How does an antibody grip a surface that mixes greasy side chains with acidic ones and trails off into a glycine-rich tail? That is the problem posed by this site on a MoaD/ThiS family protein from Planctomycetia. The structures and binding outcomes below all come from computation, and none has been measured.

Target: MINITVEFFGIPRQRTGEAEASVSLGNDQGTLAGLLHQLSRDFIDFGDTCVVDGQLDPLYIANRDGEEFLTDPASTLKDGDRILILSSDAGG

Starting antibody Fv: VH: EVQLLESGGGLVQPGGSLRLTCATSGFTSDSYTLSWVRQAPGKGLEWVSSYVEIFGRTYYADSVKGRFTISRDNSKSTLSLHMNSLRAEDSALYFCAKFPIVPYKKNADNSWGQGTLVTVSS VL: DIQMTQSPSTLSASVGDRVTITCRASQSISKELAWYQQKPGKAPKLLIYTISNLQSGVPSRFSGSGSGTEFTLTISSLQPDDFATYYCQHSSLKRVTFGQGTKVEIK

Predicted structure:
């Protein structure tokens, strides 16, 4: 089991109603896709508006610890990761 | 249109202080980073500090950490760099720059001012 | 922590030459790579963003490519306006890193 902290900004924050959330994932669900699946279950409005087909809508992007943008749904996550979900500047 | 205009440079003695100001205008979103980037005479570009607007967070190069403070005043549309304990190696042309928070896919929103010169000399 | 190393530091070339400048990252990077042109006394000008996208108003003779740790800027046929210094840039949310620059001089 891995524990992830997620920070939400902009519209993702509005859709969850939270500045941050703690998420626990099974080791076989320790990917960006697994995280988004769990967040969609925990926050229905976020799942409905910000997640499409198991991925973030192109208007948003995930970042690990302020260091690395994560775009591949198969990107692996580690216990203690802090994932930021924010708006993309390009919009398209 | 995005405009950035730096001011506040000048001649200062080692150990002295200066405050640089960047007037900002024409911003259409909060999805950007405002940065100070400096260039010593005949040398390359060196990042100094950033303010990330959407997070309200600040970051510094190791060479200036503890001596410089970046701040953003949205009510006056200014970015400031307070420089203390100045050294000769801080002498440079200081640019204010606007960078996107994430890589653009279609259009880059990337802007630079013309710079303000800081000279640290006895 | 990512260092950007450019080569060569200086390049002598003639109008019409194909010019290639290389930027190497100390760690693999995804898409956060840009190229700038700077002329003396001027602010840097963005040429290429996101590795290979040409900025609006930049001539099509400029192109960018690369992945992982190795990136290149190519000028297919050097023009008089292209004699300048070129910088690669990597950025994250926390920091911005420039290569040391490549000066392109007339031969």
């Amino acid at each position: 089991m891995i524990n992830i902290t997620v920070e939400f900004f902009g519209i993702p924050r509005q859709r969850t109603g939270e500045a941050e959330a703690s998420v626990s994932l099974g080791n076989d669900q320790g990917t960006l896709a697994g995280l988004l699946h769990q967040l969609s279950r925990d926050f229905i409005d976020f799942g409905d508006t910000c997640v499409v087909d198991g991925q973030l809508d192109p208007l948003y992007i995930a970042n690990r610890d302020g260091e690395e943008f994560l775009t591949d749904p198969a990107s692996t996550l580690k216990d203690g990761d802090r994932i930021l979900i924010l708006s993309s500047d390009a919009g398209g | 249109e995005v405009q950035l205009l730096e001011s506040g440079g000048g001649l200062v003695q080692p150990g002295g202080s200066l405050r640089l100001t960047c007037a900002t205008s024409g911003f259409t979103s909060d999805s950007y980073t405002l940065s100070w980037v400096r260039q010593a005479p005949g040398k390359g570009l060196e990042w100094v500090s950033s303010y990330v607007e959407i997070f309200g967070r600040t970051y510094y190069a190791d060479s200036v950490k503890g001596r410089f403070t970046i701040s953003r005043d949205n009510s006056k549309s200014t970015l400031s760099l307070h420089m203390n304990s100045l050294r000769a190696e801080d002498s440079a042309l200081y640019f204010c720059a606007k960078f996107p928070i994430v890589p653009y896919k279609k259009n880059a929103d990337n802007s630079w001012g013309q710079g303000t010169l800081v000279t640290v000399s006895s | 922590d990512i260092q950007m190393t450019q080569s060569p530091s200086t390049l002598s070339a003639s109008v019409g030459d194909r010019v290639t400048i290389t930027c190497r990252a100390s760690q693999s990077i995804s898409k956060e790579l840009a190229w700038y042109q700077q002329k003396p006394g001027k602010a840097p000008k963005l040429l290429i963003y996101t590795i290979s996208n040409l900025q609006s108003g930049v001539p099509s003779r400029f192109s960018g490519s690369g992945s992982g740790t190795e990136f290149t800027l190519t000028i297919s046929s050097l023009q008089p306006d292209d004699f300048a210094t070129y910088y690669c840039q990597h950025s994250s949310l926390k920091r911005v890193t420039f290569g040391q620059g490549t000066k392109v001089e007339i031969k």

Binder residues carry the prefix VH or VL and are numbered sequentially along each chain; unprefixed residues are the target's. Each mutant is compared with the working design, the best so far.

## Mutant 1

Say we put VL R95→N into the binder. Is the prediction a gain, a loss or no real change in binding?

No real change. Neither side chain at this CDR-L3 position holds a steady contact with the target, so there seems little to lose. The arginine stays.

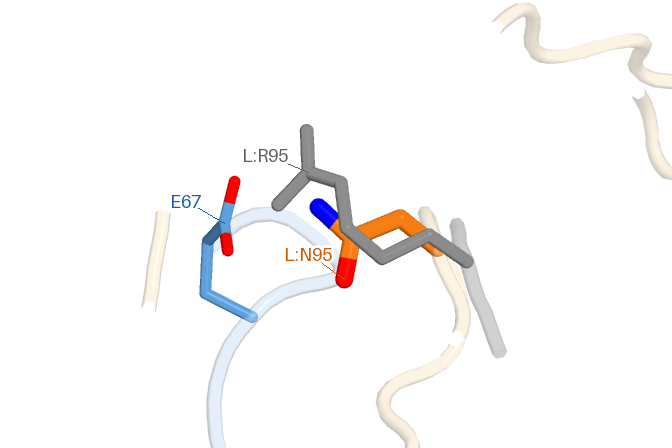
VL R95→N near E67, with the old side chain gray, the new one orange and the target blue. Dashes in these pictures mark polar contacts in a single prediction; a bond that most other predictions lack is treated as absent in the text.

## Mutant 2

Is predicted binding lower or higher after VH S31→M/V102→P?

Higher. In CDR-H1, VH M31 trades serine's hydrogen bond to D89 for packing against S87 and S88. In CDR-H3, VH P102 keeps only F69 of valine's three partners. The pose shifts, bringing VH I101 onto F69 and VH P103 onto I61. Proline may stiffen the loop usefully, but neither change can claim the credit alone. Both enter the working design.

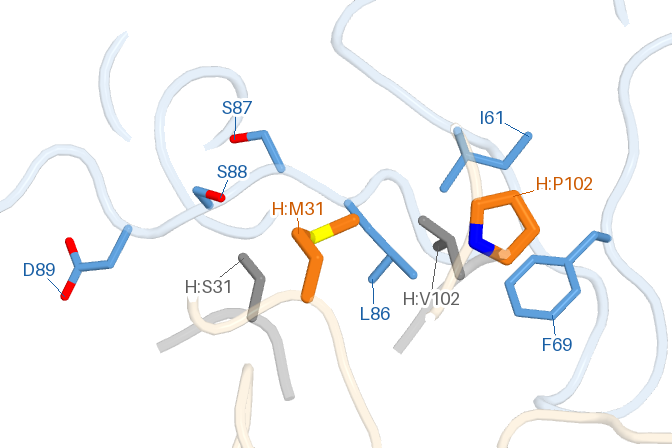
VH S31→M/V102→P with I61, F69 and S87 to D89.

## Mutant 3

Is modelled binding impaired by VH P103→K/VL S92→A?

Yes, severely, and no reliable pose emerges. VH P103 had rested on L59 and I61, while VL S92 lay against E67 and hydrogen-bonded to the G66 backbone. Placing a charge on a greasy patch or removing a hydroxyl could each be responsible. Both are dropped.

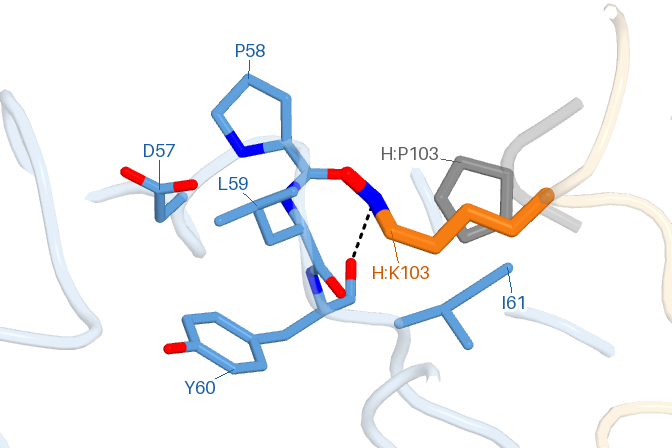
VH P103→K beside P58, L59, Y60 and I61.

## Mutant 4

Which direction does predicted affinity move with VL L93→K/R95→M?

Sharply downward, with no trustworthy pose. VL L93 had nestled among N63, G66, F69 and L86, and VL R95 forms a salt bridge with E67 in the current working design. The pair probably fails by putting charge where grease fits and grease where charge fits. Neither is kept.

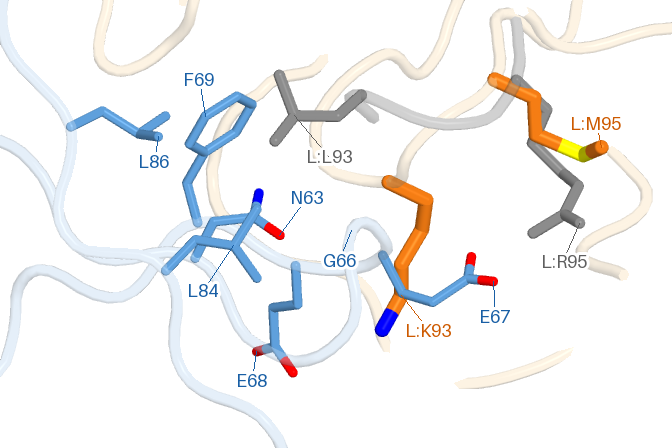
VL L93→K/R95→M laid onto the earlier pose, near G66, E67, F69 and L86.

## Mutant 5

Say we introduce VH M31→A. Should we expect gain, loss or no real change?

Gain. Alanine keeps the S88 contact and gives up S87, which VH I54 takes over. VH P100 reaches D89 and VH I101 reaches L86, although VH D30 loses its hydrogen bond to S88. Shedding methionine's length may let neighboring loops settle closer. Alanine joins the working design.

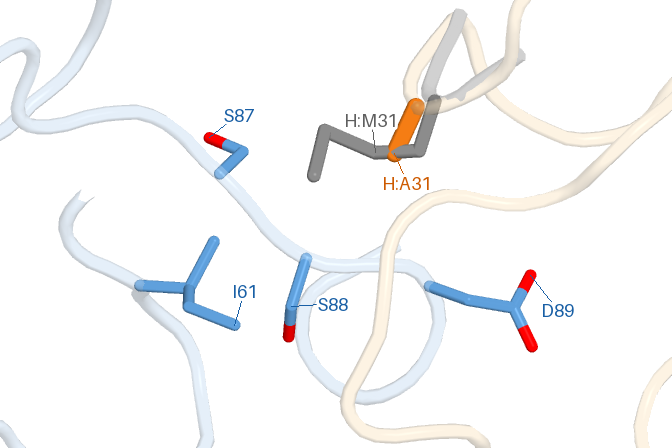
VH M31→A beside S87, S88 and D89.

## Mutant 6

Is computed binding lower or higher after VH F55→W/VL R95→N?

Lower. In CDR-H2, tryptophan keeps L84 but leaves F9, touching D65 and G66 and hydrogen-bonding to E7. Two salt bridges vanish: VH R57 with E7, and VL R95 with E67. The larger ring may fit poorly, but the asparagine, harmless earlier, now removes a contact too. Both are discarded.

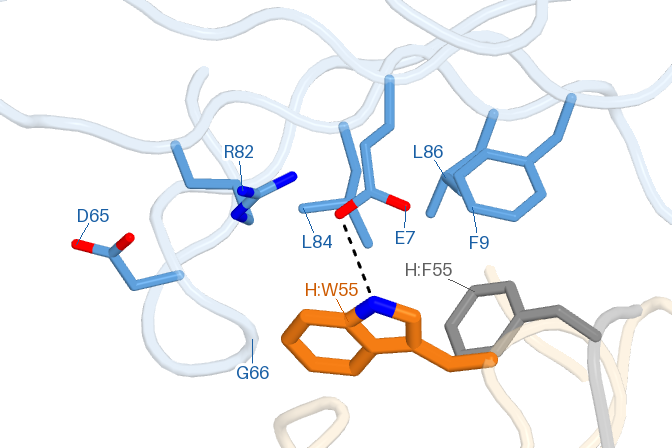
VH F55→W among E7, F9, D65, G66 and L84.

## Mutant 7

Is predicted binding impaired by VH T28→S/Y104→F?

Yes. VH T28 only grazed G92, and serine finds no lasting partner. VH Y104 brushed D89 and A90, whereas phenylalanine lies on I61, F69 and T71 in a shifted pose. That greasy contact looks attractive, but VH I54, VH P100 and VH I101 all lose packing, which may outweigh it. The working design stands.

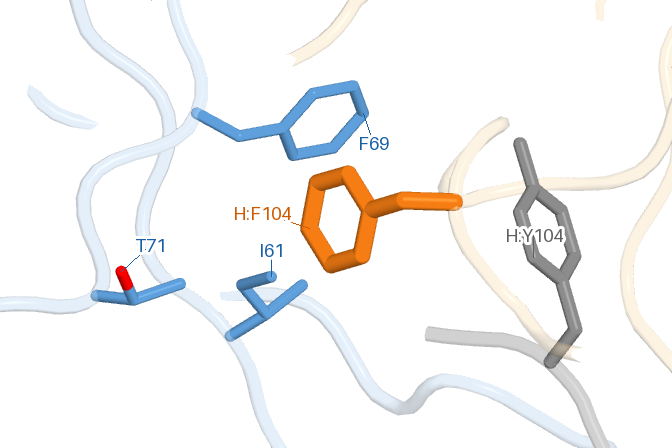
VH Y104→F with I61, F69 and T71, the old binder laid onto the new pose.

## Mutant 8

Which way does modelled affinity move with VH Y104→F/K105→P?

Downward. This time phenylalanine sits against D89 and A90. VH K105 had packed against D89 and made a backbone hydrogen bond to it, while proline merely skims A90. VH P103 also loses its backbone bond to D89, suggesting a looser hold on the tail. Neither change is retained.

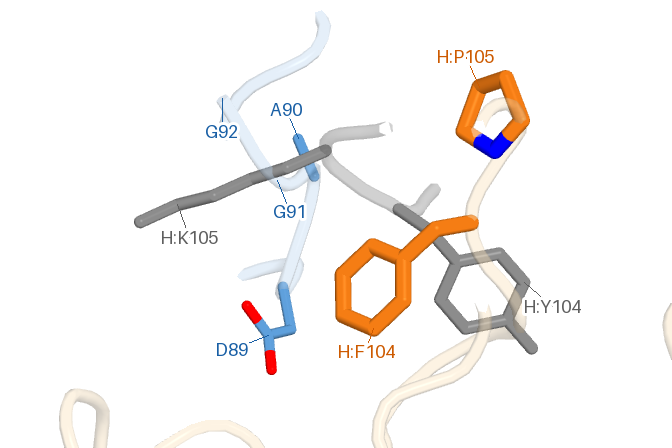
VH Y104→F/K105→P along the tail from D89 to G92.

## Mutant 9

Say we make VL E32→Y. Is the forecast gain, loss or no real change?

Loss. This CDR-L1 glutamate lies against F69, and tyrosine adds I61. However, VH I101 comes off F69, and VH D30 ends up near the like-charged D89. The ring may compete with CDR-H3 for the same patch. Glutamate stays.

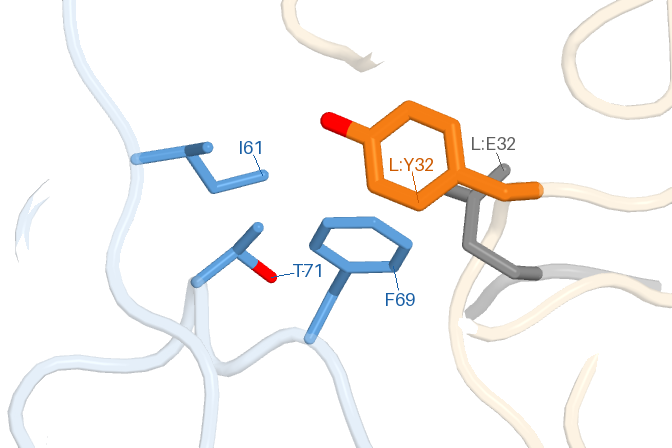
VL E32→Y beside I61, F69 and T71.

## Mutant 10

Is expected binding lower or higher after VH P102→A?

Much lower. Proline covered I61 and F69, while alanine makes no stable contact. VH P103 and VH Y104 move onto those residues without making up the loss. The proline ring probably supplies both a nonpolar surface and a fixed loop shape, and it remains.

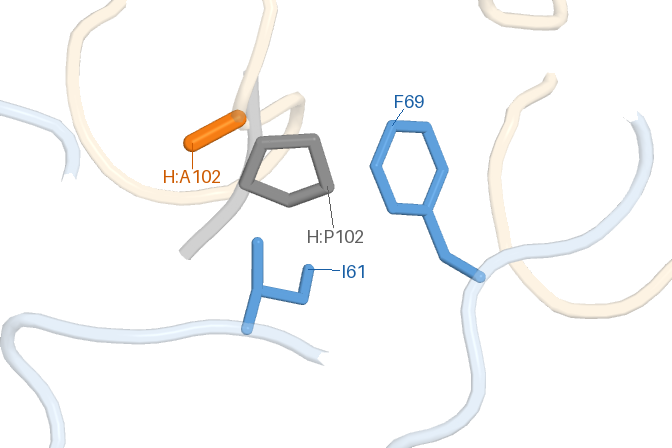
VH P102→A facing I61 and F69.

## Mutant 11

Is computed binding impaired by VH K105→P alone?

Yes, greatly. Lysine's packing and backbone hydrogen bond with D89 give way to glancing contact with D89 and A90, and VH P102 slips off I61. Proline lacks both a backbone NH and a positive charge, which may make it a poor neighbor for aspartate. The contacts do not show why mutant 8 suffers less. Lysine stays.

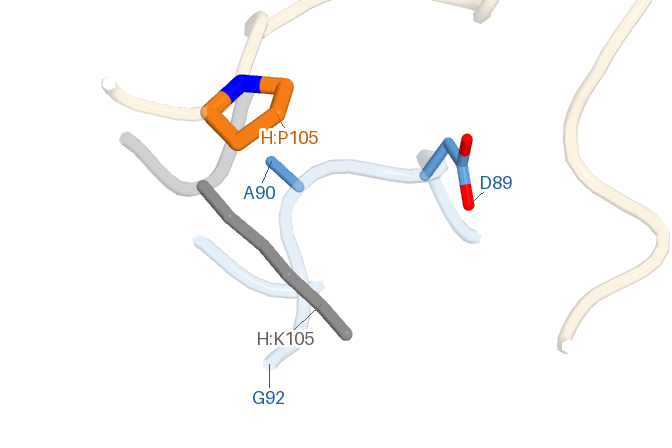
VH K105→P near D89, A90 and G92.

## Mutant 12

Which direction does predicted affinity take with VH R57→Q?

Downward. The CDR-H2 arginine forms a salt bridge with E7, whereas the shorter, neutral glutamine holds no steady contact. Losing that charge pair is the likely cause, so arginine is retained.

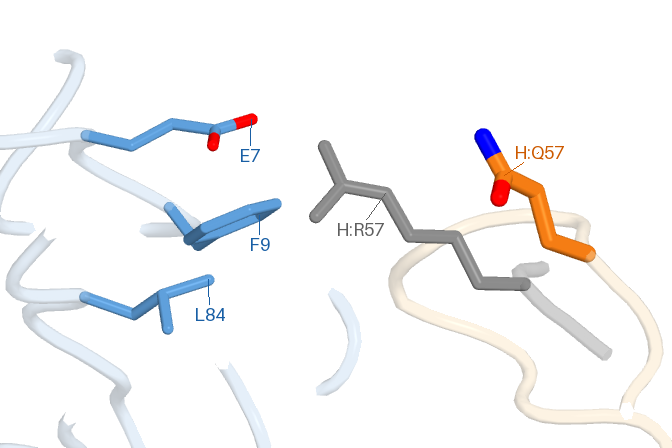
VH R57→Q near E7, F9 and L84.

## Mutant 13

Say we build in VH F55→I. Does the model give gain, loss or no real change?

Gain. Isoleucine meets F9 and L84 just as phenylalanine did, so these contacts alone do not explain it. Elsewhere, VH S29 and VH A31 gain backbone hydrogen bonds to A90 and S88, while VH I54 and VH P100 lose packing. A smaller hydrophobe may let the binder seat better. Isoleucine enters the working design.

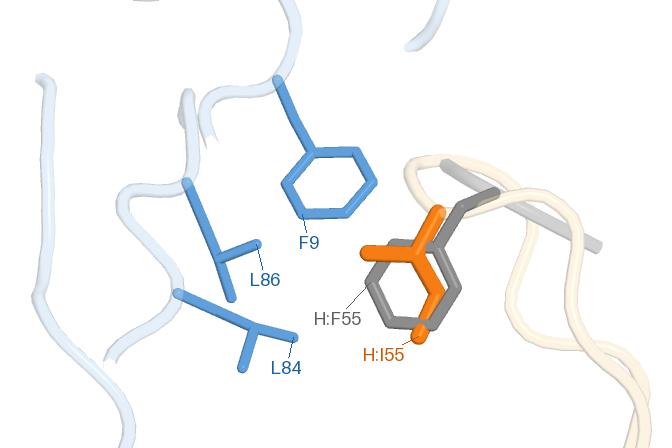
VH F55→I with F9, L84 and L86.

## Mutant 14

Is modelled binding lower or higher after VH D30→N?

Neither; it is essentially the same. Asparagine removes a negative charge near D89, touches A90 and hydrogen-bonds to its backbone. VH S29 loses its own bond to A90, so the effects may cancel. The change is not adopted.

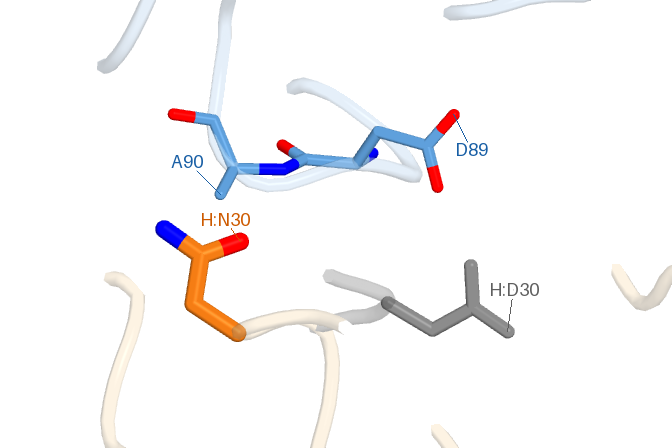
VH D30→N with D89 and A90, the old binder laid onto the new pose.

## Mutant 15

Is predicted binding impaired by VH A31→N?

No, it is preserved. Asparagine keeps alanine's packing and backbone bond with S88 and adds a hydrogen bond to the S87 backbone. That bond may only repay the cost of shedding water. Alanine stays.

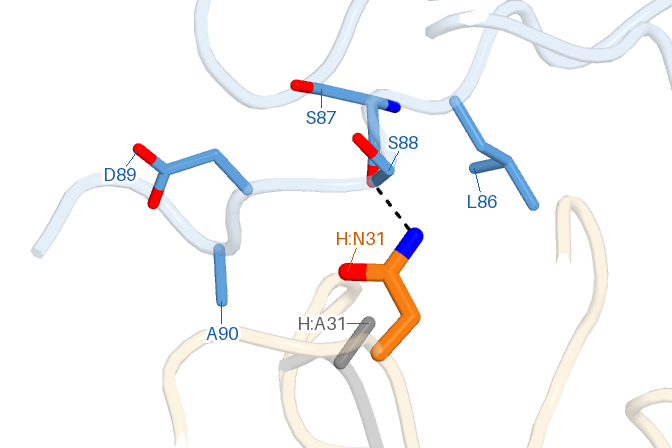
VH A31→N beside S87, S88 and D89.

## What the target asks for

The best design is mutant 13, carrying VH S31→A/F55→I/V102→P. It is predicted to bind far better than the start, with a confidently modelled interface.

Final design: VH: EVQLLESGGGLVQPGGSLRLTCATSGFTSDAYTLSWVRQAPGKGLEWVSSYVEIIGRTYYADSVKGRFTISRDNSKSTLSLHMNSLRAEDSALYFCAKFPIPPYKKNADNSWGQGTLVTVSS VL: DIQMTQSPSTLSASVGDRVTITCRASQSISKELAWYQQKPGKAPKLLIYTISNLQSGVPSRFSGSGSGTEFTLTISSLQPDDFATYYCQHSSLKRVTFGQGTKVEIK

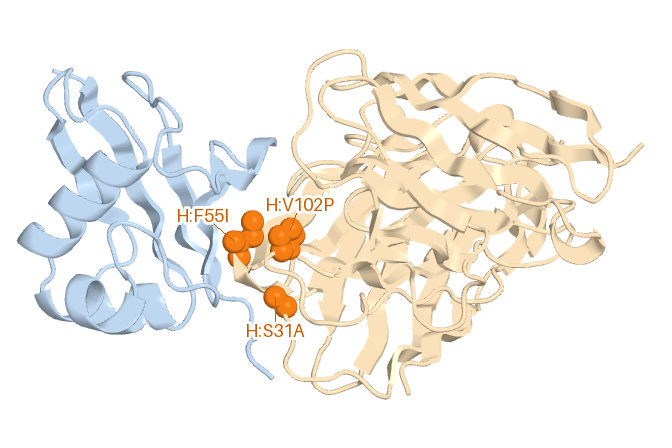
The final complex, with the target pale blue, the binder pale orange and the changed side chains as orange spheres.

The predictions favor compact nonpolar side chains on the target's greasy patches: isoleucine at VH 55 against F9 and L84, and proline at VH 102 against F69. VH P103 covers L59 and I61, and VL L93 covers F69 and L86, though both were changed only in pairs.

For the acidic residues, they favor positive partners: VH R57 for E7, VH K105 for D89 and, less certainly, VL R95 for E67. The tail is held largely through backbone hydrogen bonds, with alanine or asparagine serving equally at VH 31.

They weigh against methionine at VH 31, alanine at VH 102, proline at VH 105, glutamine at VH 57 and tyrosine at VL 32. Paired changes also cast doubt on tryptophan at VH 55, phenylalanine at VH 104 and lysine at VH 103 or VL 93. On this surface, an added contact seems worth little if it displaces its neighbors.